# Reading a minibinder's interface with a peroxiredoxin

The target is a glutathione-dependent peroxiredoxin from Alphaproteobacteria, an enzyme that reduces peroxides. The site is built largely from loops and combines threonine-rich polar stretches, charged residues and a small hydrophobic patch.

Target sequence: MKISVGDTLPNATFQSMGDDGPVAHDIKDLTAGKKIVIFGLPGAYTNTCSTAHMPSFVRNAETIRANGVDAIYCLAVNDVHVMKSWAKDMGADVAQIGMLSDSDGSYTKEIGFDFTLPAVGFIGRSQRYSMIIENGVITSLNEEIERTTCDISGGETILDQL

Starting minibinder, 82 residues: SEQKRYQRNLKRLFEIFEEVLEEYKEKYGKDNLDFEDILKDFKERVKEKFSDEDLELLEKQFKNNDDYAIMMADFEEKFEKR

Predicted starting complex, target first:
């Protein structure tokens, strides 16, 4: 069932790579009593993700948090090692953007944002979006129509909605 | 910047494809369309509407990423769902 504005995010546990190995993140812990931003994308190191989507959040991260956002997370269908390496390469770690790995794509499928394009090797990958979540409830959701463009889901759009 | 220009050009490519697809549906009906005919017209319009500089930027980028292949798969999907 595809999520929409007004829905509570389904529960899940994500992994990230911490200094001392993998760290688990429970959706309810990330969201309880908090205002957060999650942006999702097809994957680390892919072109638009690296040239437009992640950079828009890196450059806006401090301003987004200054406008009452407790944390900013990137969610992708990649393992924790790829996500950690990509975060470093993009400056997302310095920008304090949390990296959440949906490594088997099961959460992305559950929330209805999965797509598959076998010809280019994308199996169960995430479409591009961004959303604001207040106490677990989606209050803004910006879904891209085209897979190669970042038009309405970037950091500037999130800022305009805060 | 070169990346902002590239992103605008990608968006324009999708817009042109939609225009061609909608015109063909209006002219011929959705069940009488050939994807290759639509692609041929699309490519002709791109050559007419884009400057040589924009075409060179698109070609340069497409040689170094997957965006062309992803775009073609998206066009095929849009055609199949017409």
């Amino acid at each position: 069932m595809k999520i929409s504005v007004g829905d509570t995010l389904p529960n899940a546990t994500f992994q990230s790579m911490g200094d001392d190995g993998p760290v688990a993140h429970d959706i309810k812990d990330l969201t309880a009593g908090k205002k957060i931003v999650i942006f999702g994308l097809p994957g680390a190191y892919t072109n638009t993700c690296s040239t437009a989507h992640m950079p828009s959040f890196v450059r806006n991260a401090e301003t987004i948090r200054a406008n009452g956002v407790d944390a900013i997370y990137c969610l992708a269908v990649n393992d924790v090692h790829v996500m950690k390496s990509w975060a470093k390469d993009m400056g997302a770690d310095v920008a304090q953007i949390g990296m959440l790995s949906d490594s088997d794509g099961s959460y992305t499928k559950e929330i209805g944002f999965d797509f598959t394009l076998p010809a280019v090797g994308f199996i169960g990958r995430s479409q591009r979006y961004s959303m604001i979540i207040e106490n677990g409830v989606i209050t803004s959701l910006n879904e891209e129509i085209e897979r190669t463009t970042c038009d309405i889901s970037g950091g500037e759009t999130i800022l305009d909605q805060l | 910047s070169e990346q902002k220009r590239y992103q605008r050009n990608l968006k324009r490519l999708f817009e042109i494809f939609e225009e061609v697809l909608e015109e063909y549906k209006e002219k011929y009906g959705k069940d009488n369309l050939d994807f290759e005919d639509i692609l041929k017209d699309f490519k002709e319009r791109v050559k007419e509407k884009f400057s040589d500089e924009d075409l060179e930027l698109l070609e340069k980028q497409f040689k170094n990423n997957d965006d062309y292949a992803i775009m073609m798969a998206d066009f095929e999907e849009k055609f199949e769902k017409r």

All structures and binding changes here are computed by a model, not measured. Each round mutates the working design, meaning the best binder so far.

## 1. Q7N and F14K

In binder helix 1, Q7 touches target A52 and T149 and hydrogen-bonds to the backbone of T148 and C150. Binder F14 rests on target E146 and T149. How do Q7N and F14K alter the interaction?

The predicted interaction is greatly diminished, with no reliable bound arrangement. Asparagine may fall short of the backbone, or lysine may replace the ring poorly.

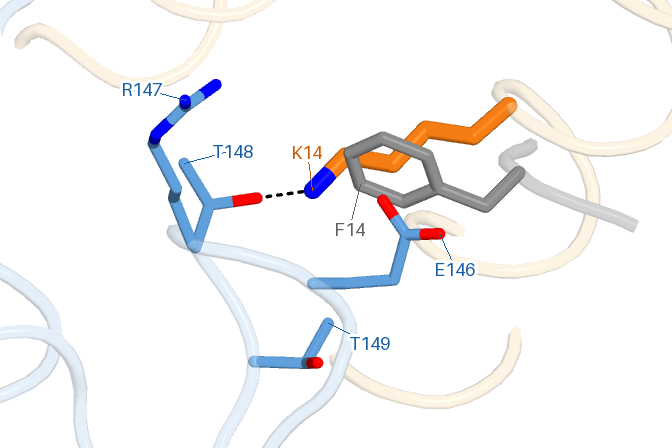
F14K near target E146, R147, T148 and T149, with the old side chain gray, the new one orange and target residues blue. Each close-up shows one of several predicted models, with close polar atoms joined by dashes; some don't hold up in repeat predictions, and the text doesn't count them.

## 2. F14Y

Binder F14 meets target E146 and T149 with a bare ring. Does adding a hydroxyl through F14Y make a weaker binder?

No, a stronger one is predicted, and it becomes the working design. Y14 keeps that packing and hydrogen-bonds to target T148, a likely source of the gain. Binder I70 and D74 also gain contacts with target R147, while target E146 loses both its unfavorable closeness to binder D74 and its salt bridge with binder K78.

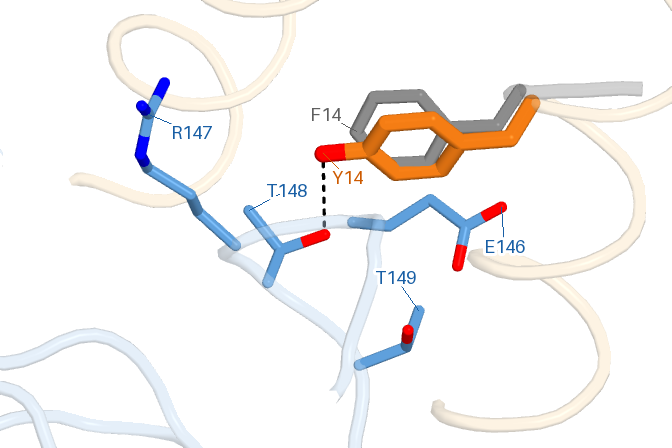
F14Y beside target E146, R147, T148 and T149.

## 3. K11Y and D67S

Binder K11 touches target T149 and forms a salt bridge with D151. In binder helix 4, D67 hydrogen-bonds to target N47 and lies against T148. Is binding tighter, looser or the same with K11Y and D67S?

Far looser, according to the model, which cannot place the binder confidently. Removing lysine's charge or shortening the aspartate could each be responsible.

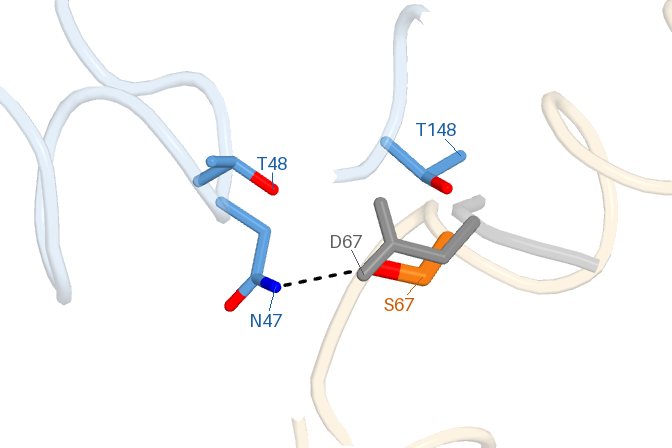
D67S near target N47, T48 and T148.

## 4. D67S and I70A

Binder D67 contacts target N47 and T148, while binder I70 nestles among target V120, F122, R147 and T148. Which binds more tightly, the D67S and I70A variant or the working design?

The working design, by a wide predicted margin. The variant has no convincing docked position. Alanine probably leaves the hydrophobic patch underfilled, although D67S, shared with round 3, could explain both results.

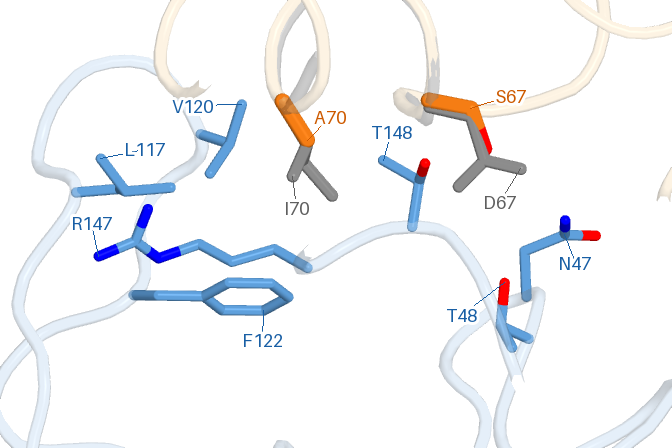
I70A and D67S with target N47, V120, F122, R147 and T148.

## 5. R12E and D41E

Binder R12 in helix 1 and D41 in helix 2 make no lasting target contact. Would R12E and D41E count as affinity-maturing?

No, predicted affinity stays about flat, so neither is kept. Both glutamates also stay off the interface, which probably explains why even a charge reversal matters little.

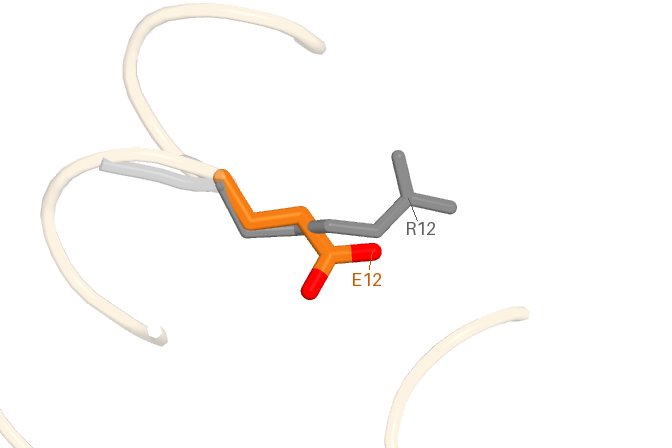
R12E, with no target residue close enough to draw.

## 6. E2D, K11S, Y14E and Q61M

Binder K11 pairs with target D151, and binder Y14 contacts target E146, T148 and T149. Binder E2 has no stable partner, and Q61 in helix 3 grazes target N47. What do E2D, K11S, Y14E and Q61M do to the interaction?

They sharply diminish it in the model, leaving no dependable complex. Plausibly, serine forfeits the salt bridge, while glutamate at position 14 trades ring packing for repulsion from target E146.

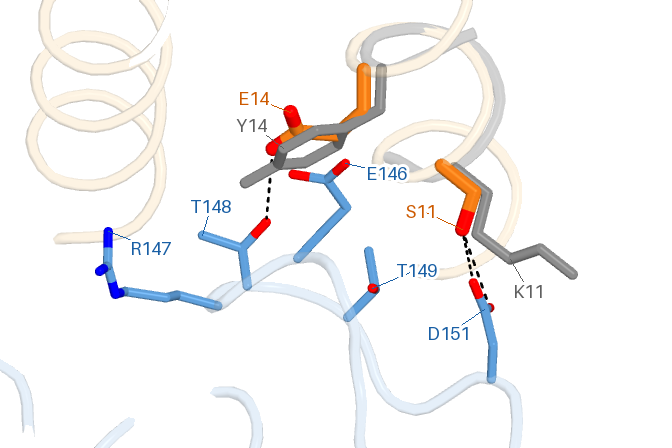
Y14E and K11S near target E146, T148, T149 and D151.

## 7. D67T and A73V

In binder helix 4, D67 contacts target N47 and T148, and A73 sits against target L117. Do D67T and A73V weaken the binder?

Yes, predicted binding is weaker. T67 keeps the hydrogen bond to target N47 but no longer packs against it, and V73 still meets target L117. Binder Q7 and D74 lose hydrogen bonds to the target backbone at T148 and R147, and binder I70 leaves target F122. Binder D74 and K78 again approach target E146. The branched side chains may shift how the helices sit.

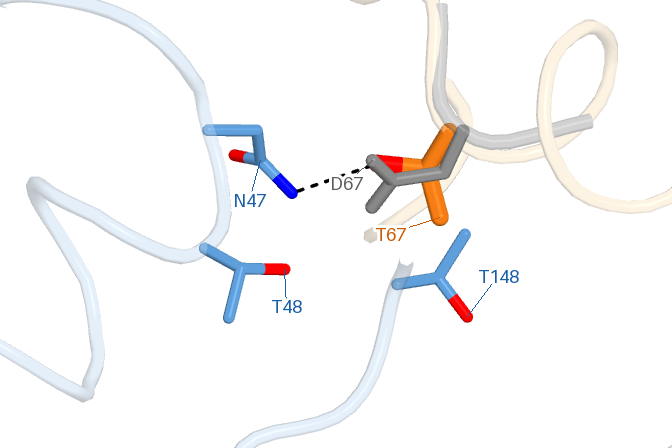
D67T beside target N47, T48 and T148.

## 8. L10T, N65S, I70L and D74E

Binder L10 in helix 1 covers target T148 and T149, and binder loop residue N65 touches target N47. Binder I70 occupies the hydrophobic patch, while D74 grips target R147 by both charge and backbone. Do L10T, N65S, I70L and D74E tighten binding, loosen it or leave it alone?

They loosen it greatly in the prediction, and no trustworthy placement emerges. Since I70L and D74E preserve chemistry, exact shape may matter, but the smaller side chains at 10 and 65 are also suspects.

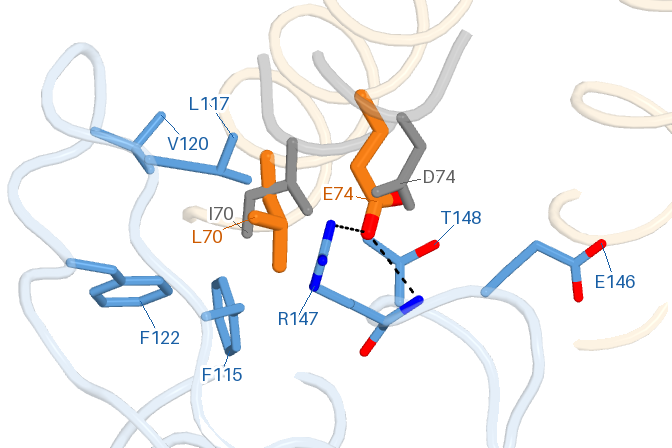
I70L and D74E among target L117, V120, F122, E146 and R147.

## 9. Q61E, D66L, D74R and E77Q

Binder D74 and E77, in helix 4, form salt bridges with target R147. Binder Q61 brushes target N47, and binder D66 skims target V120 and F122. Which holds the target more tightly, the working design or the variant with Q61E, D66L, D74R and E77Q?

The working design is predicted to bind far more tightly, and the variant's position is unresolved. Target R147 would lose both acidic partners and face another arginine, a likely cause.

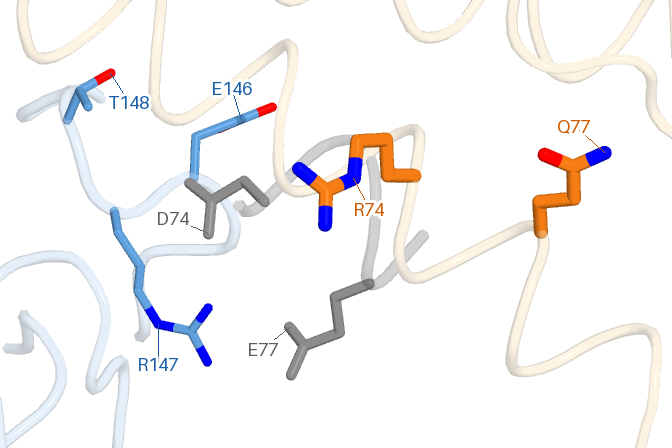
D74R and E77Q overlaid on the earlier design's pose, near target E146, R147 and T148.

## 10. A69G and E77I

In binder helix 4, A69 lightly touches target V120, and E77 pairs with target R147. Would A69G and E77I mature affinity?

No, they erode predicted affinity. G69 still grazes target V120, but I77 gives up the salt bridge for a faint contact with target L117. Binder Y14 and I70 also lose packing against target T149 and R147, respectively. The missing charge may be the cause, or glycine may loosen the helix.

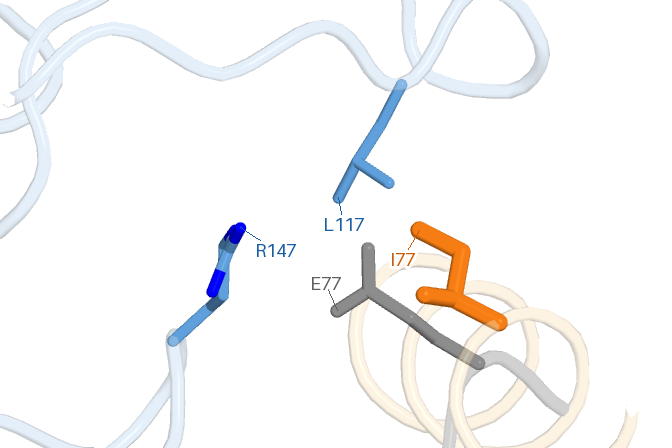
E77I with target L117 and R147.

## 11. K4W, K11H, N65I and D66W

Binder K4 has no persistent contact, K11 pairs with target D151, N65 meets target N47, and D66 skirts the hydrophobic patch. How does the interaction respond to K4W, K11H, N65I and D66W?

It is predicted to be much diminished, with no clear binding mode. Histidine, shorter than lysine and mostly neutral, probably cannot sustain the salt bridge, and the bulky newcomers may fit poorly.

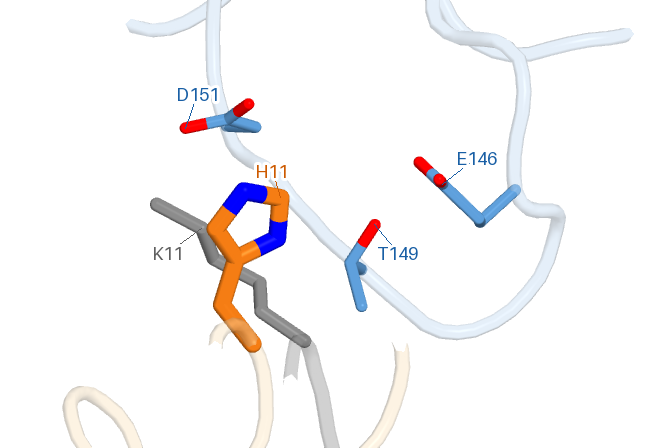
K11H overlaid on the earlier design's pose, near target E146, T149 and D151.

## 12. L10I, Y14F, A73V and E77D

Binder L10 and Y14 engage target T148 and T149, while binder A73 and E77 meet target L117 and R147, respectively. Do L10I, Y14F, A73V and E77D make a weaker binder?

Yes, far weaker in the model, which settles on no reliable complex. Y14F removes the hydroxyl gained in round 2. The starting design docks without it, however, so altered branching or the shorter acid probably contributes.

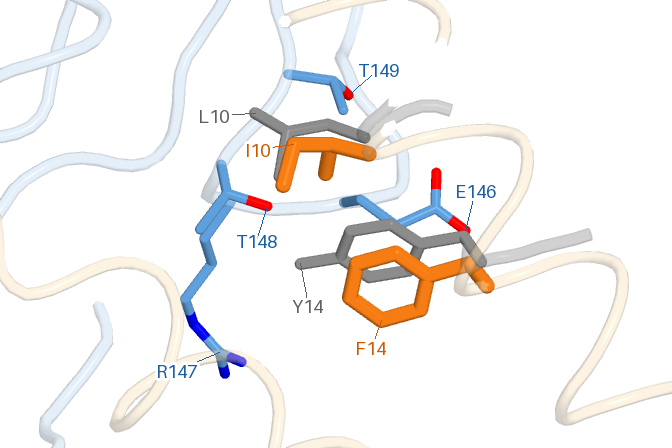
Y14F and L10I beside target E146, R147, T148 and T149.

## 13. E18D and M71L

Binder E18 in helix 1 has no steady partner, and M71 in helix 4 only grazes target T148. What is the verdict on E18D and M71L: tighter, looser or the same?

Tighter, by prediction, and both join the working design. L71 still grazes target T148, D18 sits near the like-charged target E146, and binder K78 regains its salt bridge with E146. That bridge also appears in round 7's weaker variant, so the contacts do not clearly explain the gain.

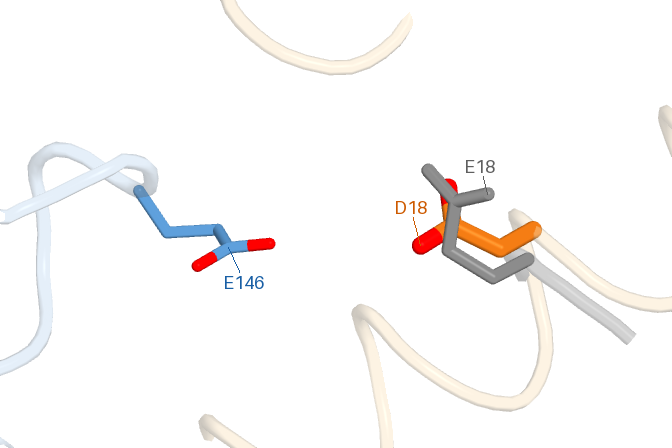
E18D near target E146.

## 14. Q3P, V20A, K63A and D66E

Binder Q3, early in helix 1, hydrogen-bonds to target T51, and binder D66 brushes target V120 and F122. Binder V20 and K63 lack stable contacts. Which binds more tightly, the working design or the variant with Q3P, V20A, K63A and D66E?

The variant does in the model, so all four mutations carry forward. E66 lies against target T46 and N47 and hydrogen-bonds to the N47 backbone, while P3 scarcely reaches target T51. Glutamate's extra length may outweigh the lost bond, though no variant tests it alone.

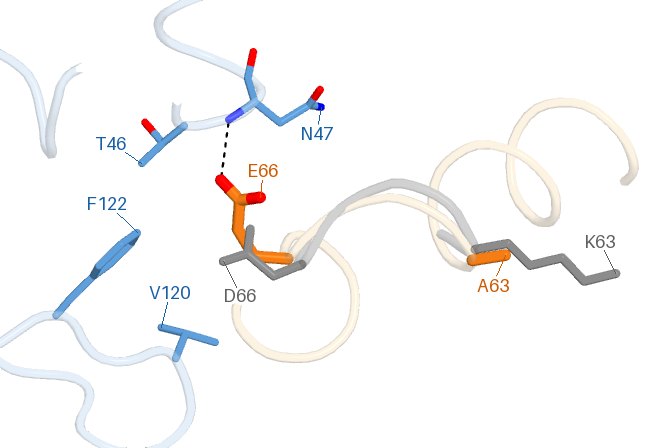
D66E and K63A with target T46, N47, V120 and F122.

## 15. D34E

Binder D34 lies in a loop with no lasting target contact. Is D34E an affinity-maturing mutation?

No, computed affinity is essentially unchanged, and the working design stands. E34 finds no target partner either, which is probably why.

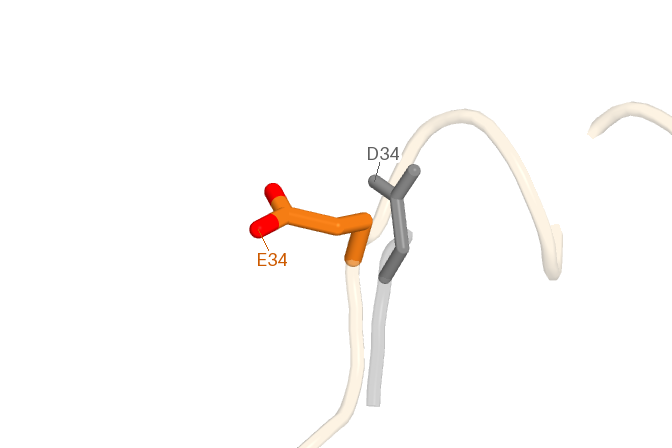
D34E, with no target residue near enough to show.

## 16. Y6F and L10W

In binder helix 1, Y6 just reaches target N47, and L10 rests on target T148 and T149. How do Y6F and L10W change the interaction?

The modelled interaction is greatly diminished, and the binder's placement becomes uncertain. Tryptophan may be too large to sit against the threonines, though losing the Y6 hydroxyl could also matter.

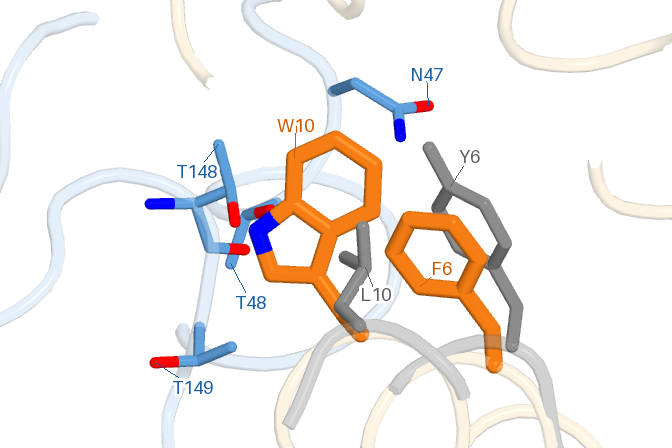
L10W and Y6F overlaid on the earlier design's pose, near target N47, T48, T148 and T149.

## What this target wants

The best design comes from round 14 and is predicted to bind far better than the start, with a confidently modelled interface. It carries Q3P, F14Y, E18D, V20A, K63A, D66E and M71L.

Final sequence: SEPKRYQRNLKRLYEIFDEALEEYKEKYGKDNLDFEDILKDFKERVKEKFSDEDLELLEKQFANNEDYAILMADFEEKFEKR

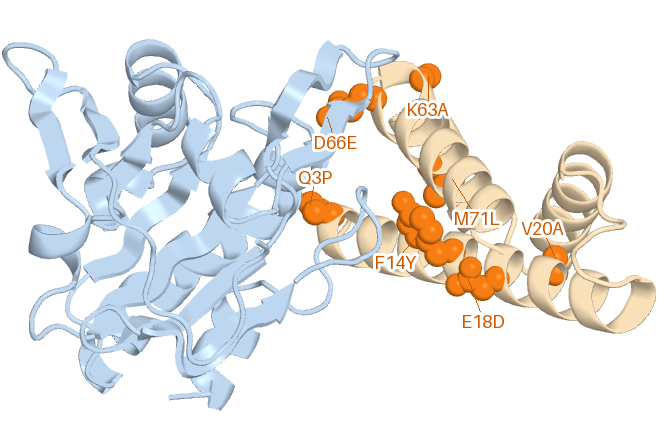
The final complex, with the target pale blue, the binder pale orange and side chains that differ from the start as orange spheres.

The predictions favor a grip by two helices. On binder helix 1, they favor glutamine at 7 to reach the target backbone, leucine at 10 against target T148 and T149, and lysine at 11 opposite target D151. Tyrosine at 14, which both packs and hydrogen-bonds, is the only gain traced to a single mutation.

On binder helix 4, they favor E66 and D67 for hydrogen bonds to target N47, and isoleucine at 70 with a small alanine at 73 for the patch formed by target L117, V120 and F122. Acidic D74 and E77 complement target R147.

Most of these preferences are inferred from grouped mutations. With that caution, the predictions argue against removing the charges that face target D151 and R147, or changing size and branching at binder positions 10, 67 and 70, even when a swap looks conservative.